User: Which surface does this minibinder cover on its target, a C-type lysozyme inhibitor domain-containing protein from Polynucleobacter?

Target: MSTLLKSASMRTQGALVSLLLTLALWGCDAQAPKVEAIDSQSKTLSCSLNGSPIQIFITKGSLDASVLYEGKEIKVNLLEVKDFYQILMRFDPQIGQLKMNKMGNELTQVKAGNEQVATCVAELKKS

Starting binder: NLDPDEPTQNVYLINVYAGGLTRREIRRDARLYKRQMEEFLPGVDIRLPDIGVMGEKDERLTRRRVRRARRRARRRGAKQVIVQHVDKDQLLQ

The predicted pose of the binder on its target:
């Protein structure tokens, strides 16, 4: 037990030096890998809502999108707010309000004063 | 809101209502929708220009009214202009 811990301790000194040299090249650059606008590429976001699948279809260059939920296609608009996109749709008590983070991987549902967050998987579309 | 002192200013929401709706129905829907959006997006200034455009049989008139409303919104510094089509079954109660 204790022999393994000593071994790891001694090895980290060498690895740290090598990593610092490599990271210095990248760390000096403007490392603000900007989150691309959600409409920078056409994509389908697959998330969960109320325990059911929901898909959001985004066309490159457009904040007019559509949603497929429970077999219904709904036209929506994406409102760009500083740190998220508000998905604008007419209010439905079963859906509530939907917000998407700028990365496009987190869907927040606000319903009856409660927030639920689901992870989304993006699927880039060939066109 | 992550920055209430720097809201998304001048977001204009243009509602295009289906034909056959009364002015009273349209005004009520617009007020209710604005109130809901203000509740969920405090610090965002959402503007609703005039009651909107009735587009059913007057497609050319509808397009012209929407263009005019977009131009007005951009002159006032709108960062985003949203156009929504609202049918009778989508009216807020």
């Amino acid at each position: 037990m204790s022999t393994l811990l000593k071994s790891a301790s001694m090895r980290t000194q060498g690895a740290l030096v090598s990593l610092l040299l490599t990271l210095a090249l990248w760390g000096c650059d403007a490392q603000a890998p900007k989150v691309e606008a959600i409409d920078s590429q056409s994509k389908t976001l697959s998330c969960s809502l109320n325990g059911s699948p929901i898909q959001i279809f985004i066309t490159k260059g457009s904040l007019d999108a559509s949603v497929l939920y429970e077999g219904k296609e709904i036209k929506v608009n994406l409102l760009e707010v500083k740190d998220f996109y508000q998905i604008l749709m007419r209010f439905d008590p079963q859906i509530g309000q939907l917000k998407m983070n700028k990365m496009g991987n987190e869907l927040t549902q606000v319903k009856a004063g409660n927030e639920q967050v689901a992870t989304c998987v993006a699927e880039l579309k060939k066109s | 809101n992550l920055d209430p002192d720097e809201p998304t200013q001048n977001v204009y929401l243009i509602n295009v209502y289906a034909g056959g709706l009364t002015r009273r129905e349209i005004r009520r829907d617009a007020r209710l929708y604005k109130r809901q959006m203000e509740e969920f997006l405090p610090g965002v200034d959402i503007r609703l220009p005039d009651i909107g455009v009735m587009g059913e049989k007057d497609e050319r008139l509808t397009r012209r009214r929407v263009r005019r409303a977009r131009r007005r919104a951009r002159r006032r510094g709108a960062k985003q202009v949203i156009v929504q089509h609202v049918d009778k079954d989508q009216l807020l109660q």

Reply: It covers strands bearing the target's hydrophobic Leu79 and Leu88, and a loop bearing Arg90 and Phe91, mainly with its first helix and second strand. All structures and binding outcomes here are predicted rather than measured.

User: In the binder, Asp29 forms a salt bridge with target Arg90, and Ile82 rests against target Asn77 and Leu88. Does D29G+I82Q reduce binding?

Reply: Yes, predicted binding falls sharply, and no reliable pose emerges. Losing a charge pair and making a hydrophobic contact polar could both contribute.

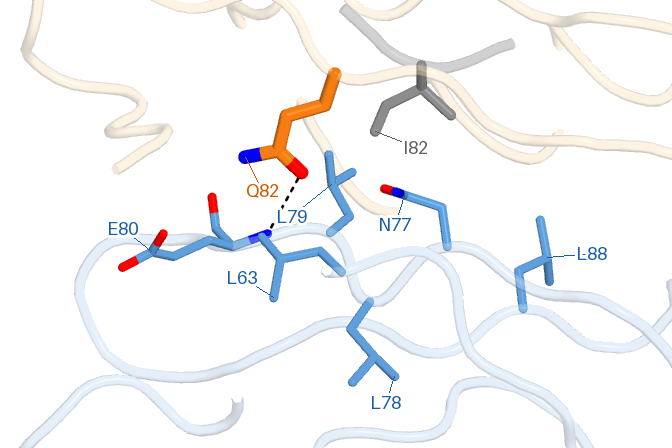
I82Q near target Asn77 and Leu88, with the old side chain gray, the new orange and target residues blue. These views use one predicted model apiece and draw its polar contacts as dashes; the text goes by what most predictions agree on, which may be fewer bonds.

User: Tyr33 touches target Arg90, and Gln36 touches target Phe91. Suppose Y33L+Q36Y were introduced. What would happen?

Reply: Binding would probably weaken. Tyr36 still meets target Phe91, but Leu33 only grazes target Arg90. Reduced cover for that arginine may matter, though neither mutation is isolated.

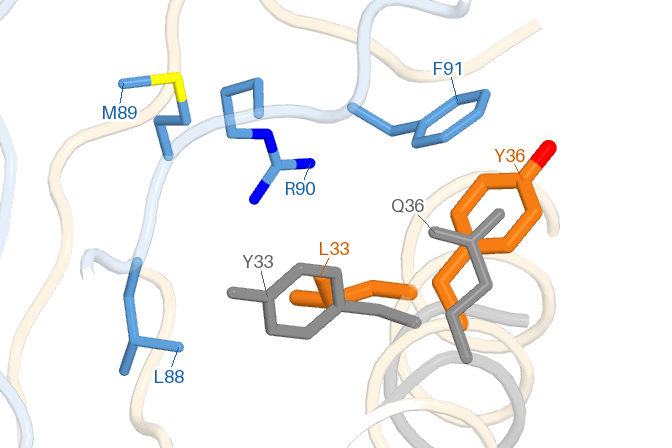
Y33L+Q36Y near target Arg90 and Phe91.

User: Gln36, Phe40 and Val86 contact target Phe91, Gln97 and Arg90, respectively. Does Q36K+F40V+V86A push affinity up or down?

Reply: Neither, by prediction. Lys36 and Val40 keep their partners, suggesting tolerant positions. Ala86 nearly loses target Arg90, and binder Gln84 loses its hydrogen bond to it, without evident cost.

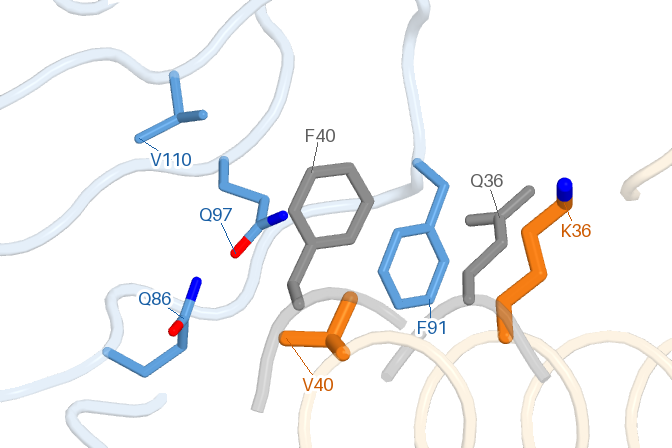
Q36K+F40V near target Phe91 and Gln97.

User: Thr8 has no steady contact, while Leu41 lies against target Leu79, Phe84 and Gln86. True or false: T8F+L41S binds less well than the running best.

Reply: False; it is predicted to bind about as well. The pose shifts, Phe8 stays unengaged, and Ser41 hydrogen-bonds to target Gln86, perhaps offsetting the lost packing.

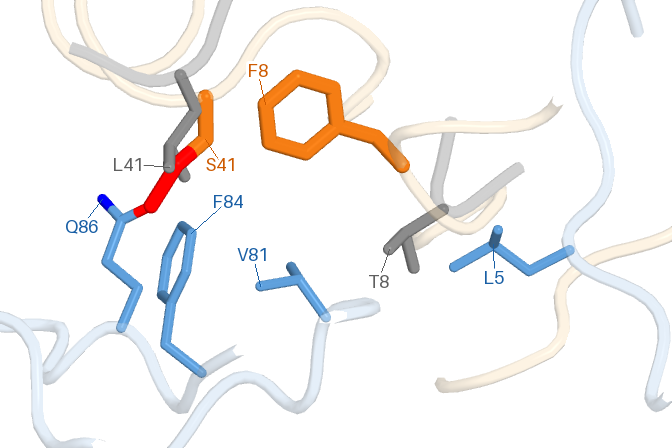
T8F+L41S near target Phe84 and Gln86, with the old binder laid onto the new pose.

User: Asp29 and Tyr33 both engage target Arg90. Does D29Y+Y33A reduce binding?

Reply: Yes, modelled binding drops. There is no dependable pose, but the arginine plausibly misses its charge partner, its aromatic neighbour, or both.

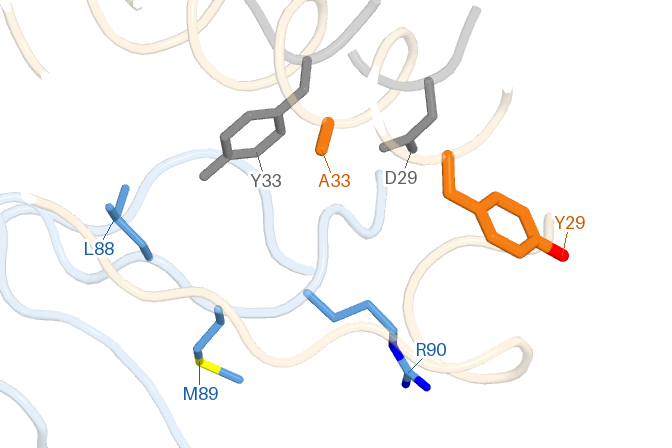
D29Y+Y33A near target Met89 and Arg90.

User: Leu2 and Thr8 lack steady contacts, and Phe40 touches target Gln97. What would happen with L2R+T8Y+F40H?

Reply: Probably little change. Arg2 and Tyr8 find no lasting partner. His40 keeps the contact with target Gln97 and adds a hydrogen bond, so a polar ring seems acceptable.

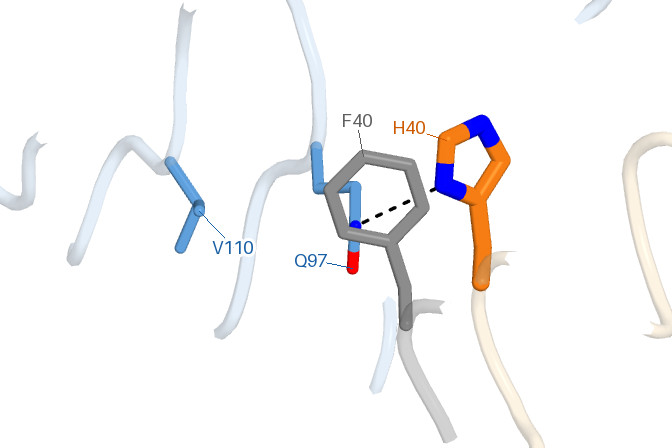
F40H near target Gln97 and Val110.

User: Met37 sits against target Leu88. Gln80 touches target Leu79 and hydrogen-bonds to the backbone on either side. Does M37G+Q80L move affinity up or down?

Reply: Far down, in the prediction, with no trustworthy pose. Glycine removes packing and may loosen the helix, while leucine's side chain cannot form those hydrogen bonds.

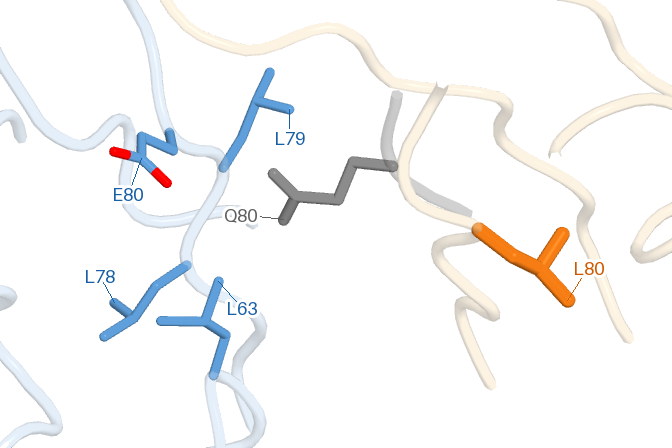
Q80L near target Leu78, Leu79 and Glu80, with the variant laid onto the earlier pose.

User: Phe40 meets target Gln97, and Val83 grazes target Asn77. True or false: F40H+V83T weakens binding.

Reply: False; predicted binding holds. His40 stays against target Gln97, and Thr83 bonds through its backbone to target Asn77, apparently adding little.

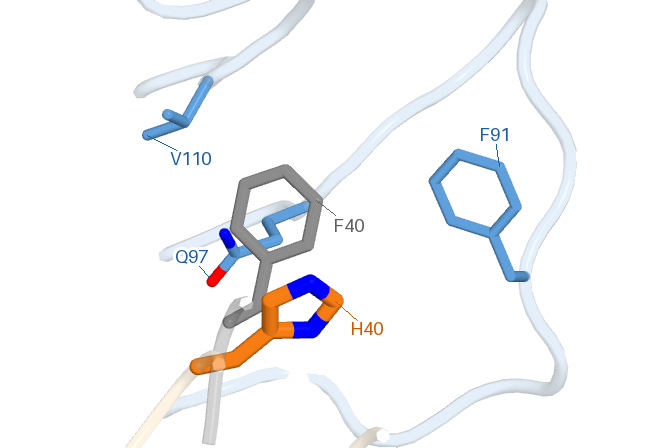
F40H near target Phe91 and Gln97.

User: Leu41 contacts target Leu79, Phe84 and Gln86, and Val83 skims target Asn77. Does L41H+V83S reduce binding?

Reply: Yes, it is expected to. His41 retains only target Gln86, and Ser83 brushes target Asp64. Histidine may give up packing without the compensating hydrogen bond that Ser41 makes.

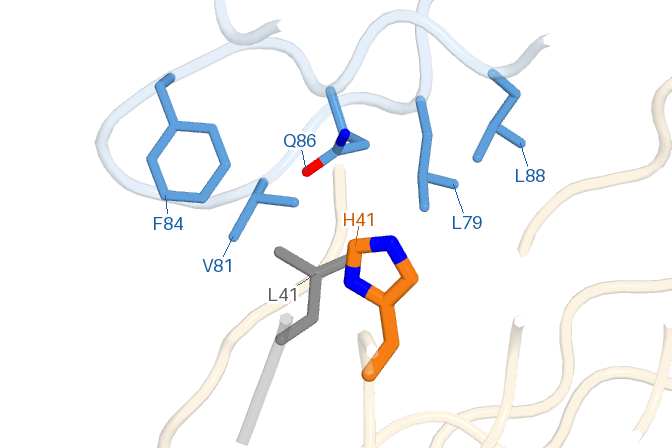
L41H near target Leu79, Phe84 and Gln86.

User: Tyr33 and Gln90 both touch target Arg90, the latter also through a backbone hydrogen bond. Suppose the binder carried Y33L+Q90R?

Reply: Binding would likely stay similar, although both new residues make only glancing contacts. Leu33 is thus tolerable in this pairing. The running best is still the starting design.

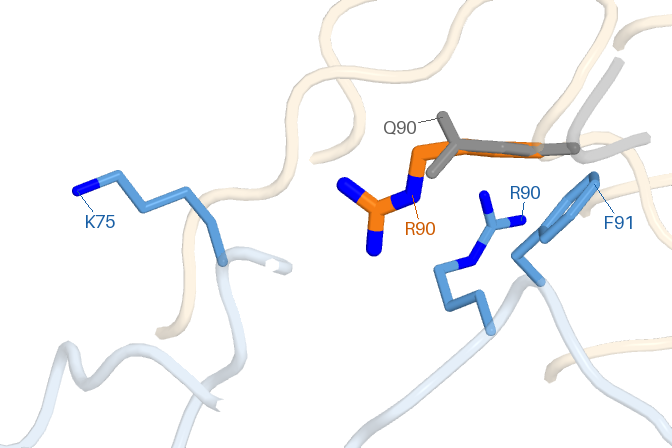
Binder Q90R near target Lys75, Arg90 and Phe91.

User: Neither Gln9 nor Leu48 steadily touches the target. Does Q9M+L48I push affinity up or down?

Reply: Up, as computed, and both mutations carry forward. Met9 and binder Ile82 now reach target Leu79, while Ile48 remains unengaged. Better burial of that leucine is a plausible cause, though this trial cannot separate the mutations.

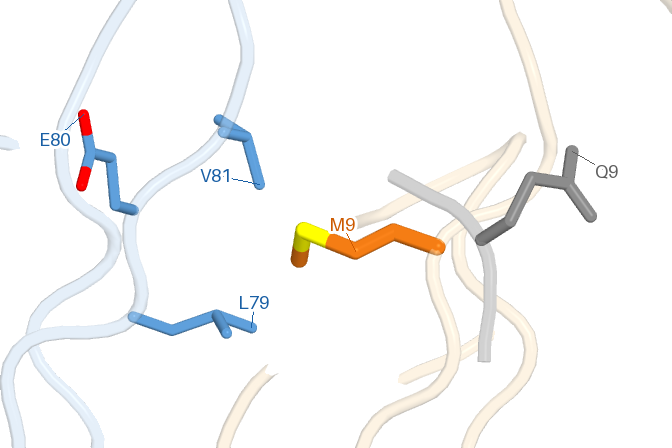
Q9M near target Leu79 and Val81.

User: Met37 rests on target Leu88, and Leu92 grazes target Arg90 and Phe91. True or false: M37W+L92E binds less well than the running best.

Reply: True, according to the prediction. Trp37 touches target Gln86 and Leu88, Glu92 finds no partner, and binder Gln84 loses its bond to target Arg90. Tryptophan may be too bulky here.

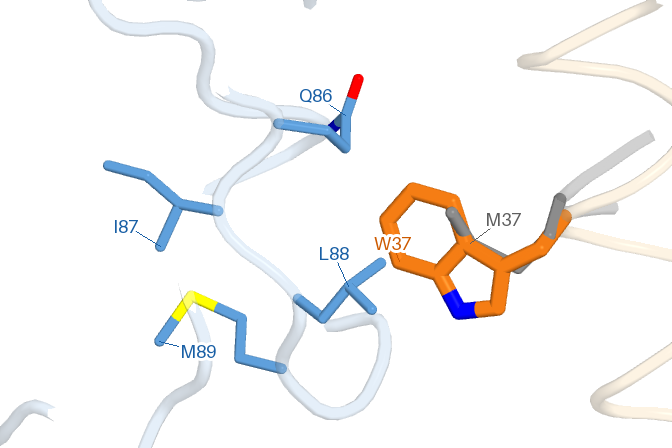
M37W near target Gln86 and Leu88.

User: Phe40 touches target Gln97, and Gln84 hydrogen-bonds to target Arg90. Does F40N+Q84F reduce binding?

Reply: Yes, predicted binding weakens. Asn40 keeps its partner, but binder Phe84 settles on target Val76 and Leu88, and the pose shifts. A ring in place of the amide may disturb the fit.

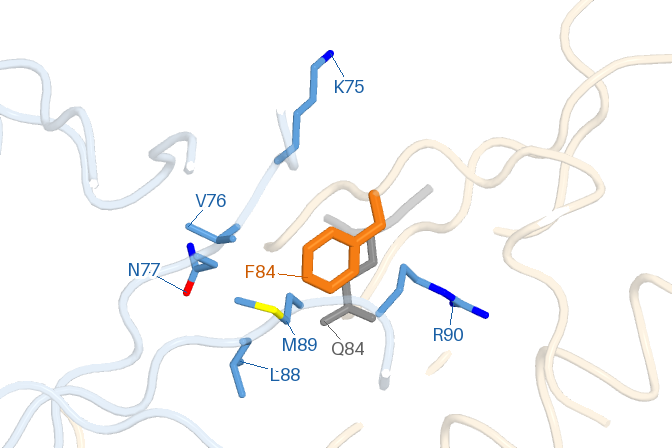
Q84F near target Val76, Leu88 and Arg90.

User: Tyr33 lies against target Arg90, and Met37 against target Leu88. What would Y33F+M37L do?

Reply: Binding would likely improve, and both join the running best. Phe33 covers target Met89 and Arg90, while Leu37 keeps target Leu88. Binder Asn15 gains a hydrogen bond to target Arg90, and binder Gln36 bonds to that loop's backbone. Together, the mutations may seat the helix more snugly.

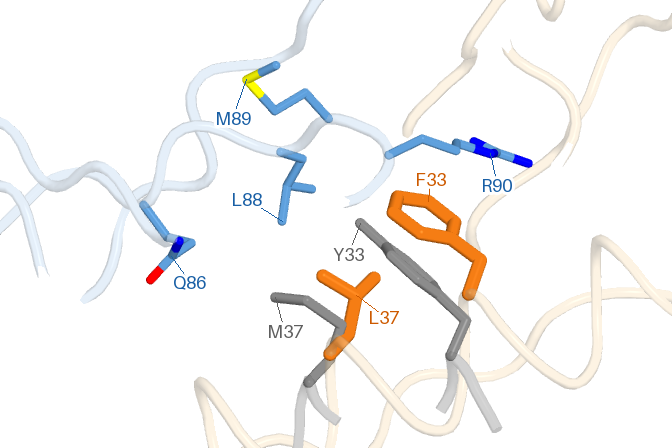
Y33F+M37L near target Leu88, Met89 and Arg90.

User: Lys34 and His85 have no steady contacts, while Phe40 now touches target Phe91 and Gln97. Does K34L+F40N+H85F send affinity up or down?

Reply: Up, by prediction, and all three are kept. Asn40 hydrogen-bonds to target Gln97, a natural pairing of amides, while Leu34 and Phe85 remain unengaged. His40 can make such a bond without a gain, so the contacts do not fully explain this.

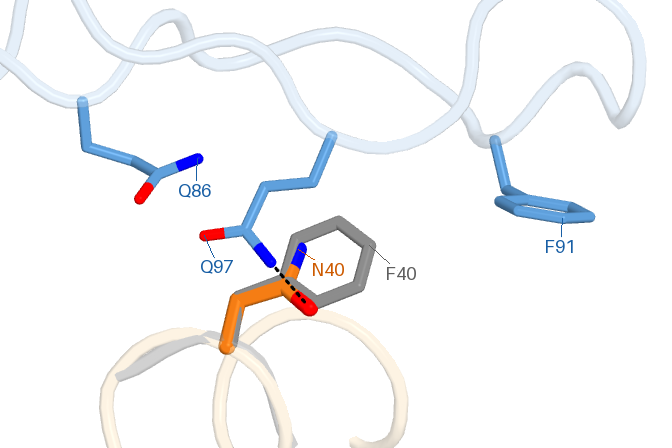
F40N near target Phe91 and Gln97.

User: Val11 touches target Leu79, and Gln84 bonds to the target's Arg90 and Leu88 backbone. True or false: V11M+Q84Y binds less well than the running best.

Reply: True; predicted binding is far weaker, with no reliable pose. This fits a poor tolerance for rings at binder position 84, though Met11 could also crowd the interface.

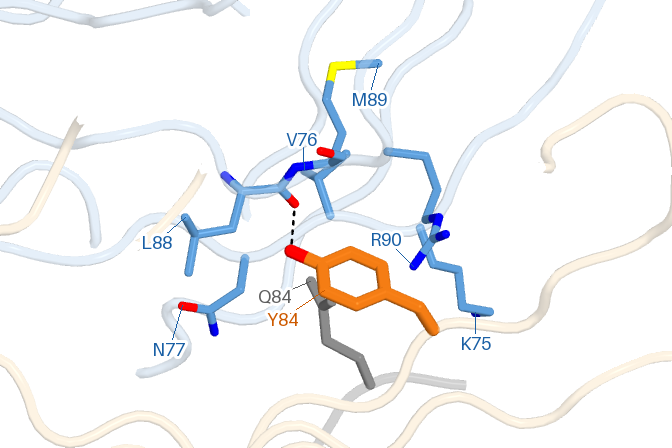
Q84Y near target Leu88 and Arg90.

User: Asn15 bonds to target Arg90, and Ile82 contacts target Asn77, Leu79 and Leu88. Does N15I+I82F reduce binding?

Reply: Yes, modelled binding declines. Phe82 additionally reaches target Leu63 and Leu78, but binder positions 15 and 84 both lose their bonds to target Arg90. Broader packing apparently fails to compensate.

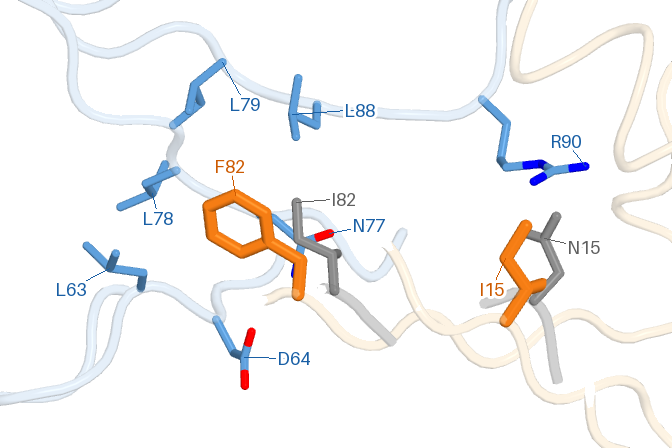
N15I+I82F near target Leu63, Leu79, Leu88 and Arg90.

User: Asn15 bonds to target Arg90, and Leu41 touches target Phe84 and Gln86. Suppose N15W+L41Y were introduced?

Reply: Binding would probably weaken greatly. Trp15 has no steady contact. Tyr41 meets target Gln86 and Leu88 and bonds to the backbone of target Ile87, but binder Phe33 and Gln36 lose target Met89. The larger rings may unsettle the helix's fit.

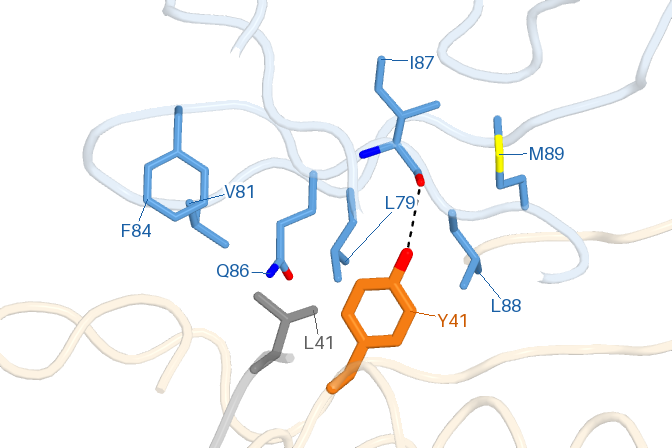
L41Y near target Gln86, Ile87 and Leu88.

User: Which design is best overall?

Reply: The one carrying Q9M+Y33F+K34L+M37L+F40N+L48I+H85F. It is predicted to bind far better than the start, with a confidently modelled interface.

Final binder: NLDPDEPTMNVYLINVYAGGLTRREIRRDARLFLRQLEENLPGVDIRIPDIGVMGEKDERLTRRRVRRARRRARRRGAKQVIVQFVDKDQLLQ

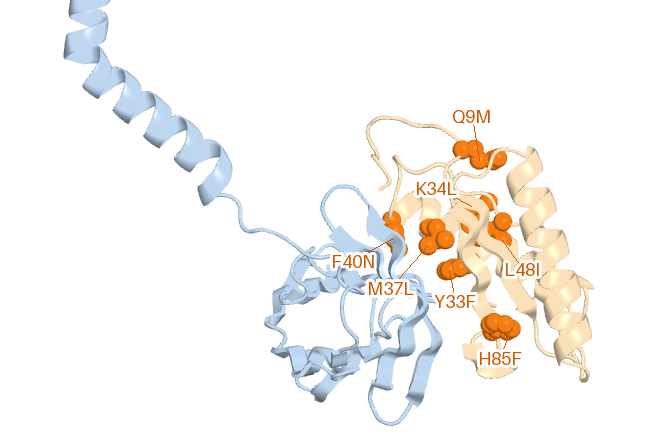
The final complex, with the target pale blue, the binder pale orange and side chains differing from the start as orange spheres.

User: What does this target want from a binder?

Reply: The predictions favor surrounding target Arg90 with an acid at binder position 29, a phenyl ring at 33, and hydrogen-bonding amides at 15 and 84. On the target's strands they favor moderately sized aliphatic side chains: binder Val11, Leu37, Leu41 and Ile82 against target Leu79, Phe84 and Leu88. Binder Gln36 bonds to the target loop's backbone and Asn40 to target Gln97, though position 40 accepts several chemistries.

They disfavor glycine at binder positions 29 or 37, a polar residue at 82, and bulky rings at 15, 37, 41, 82 or 84, even when these add contacts. Every trial combines mutations, so these preferences for single positions remain inferences.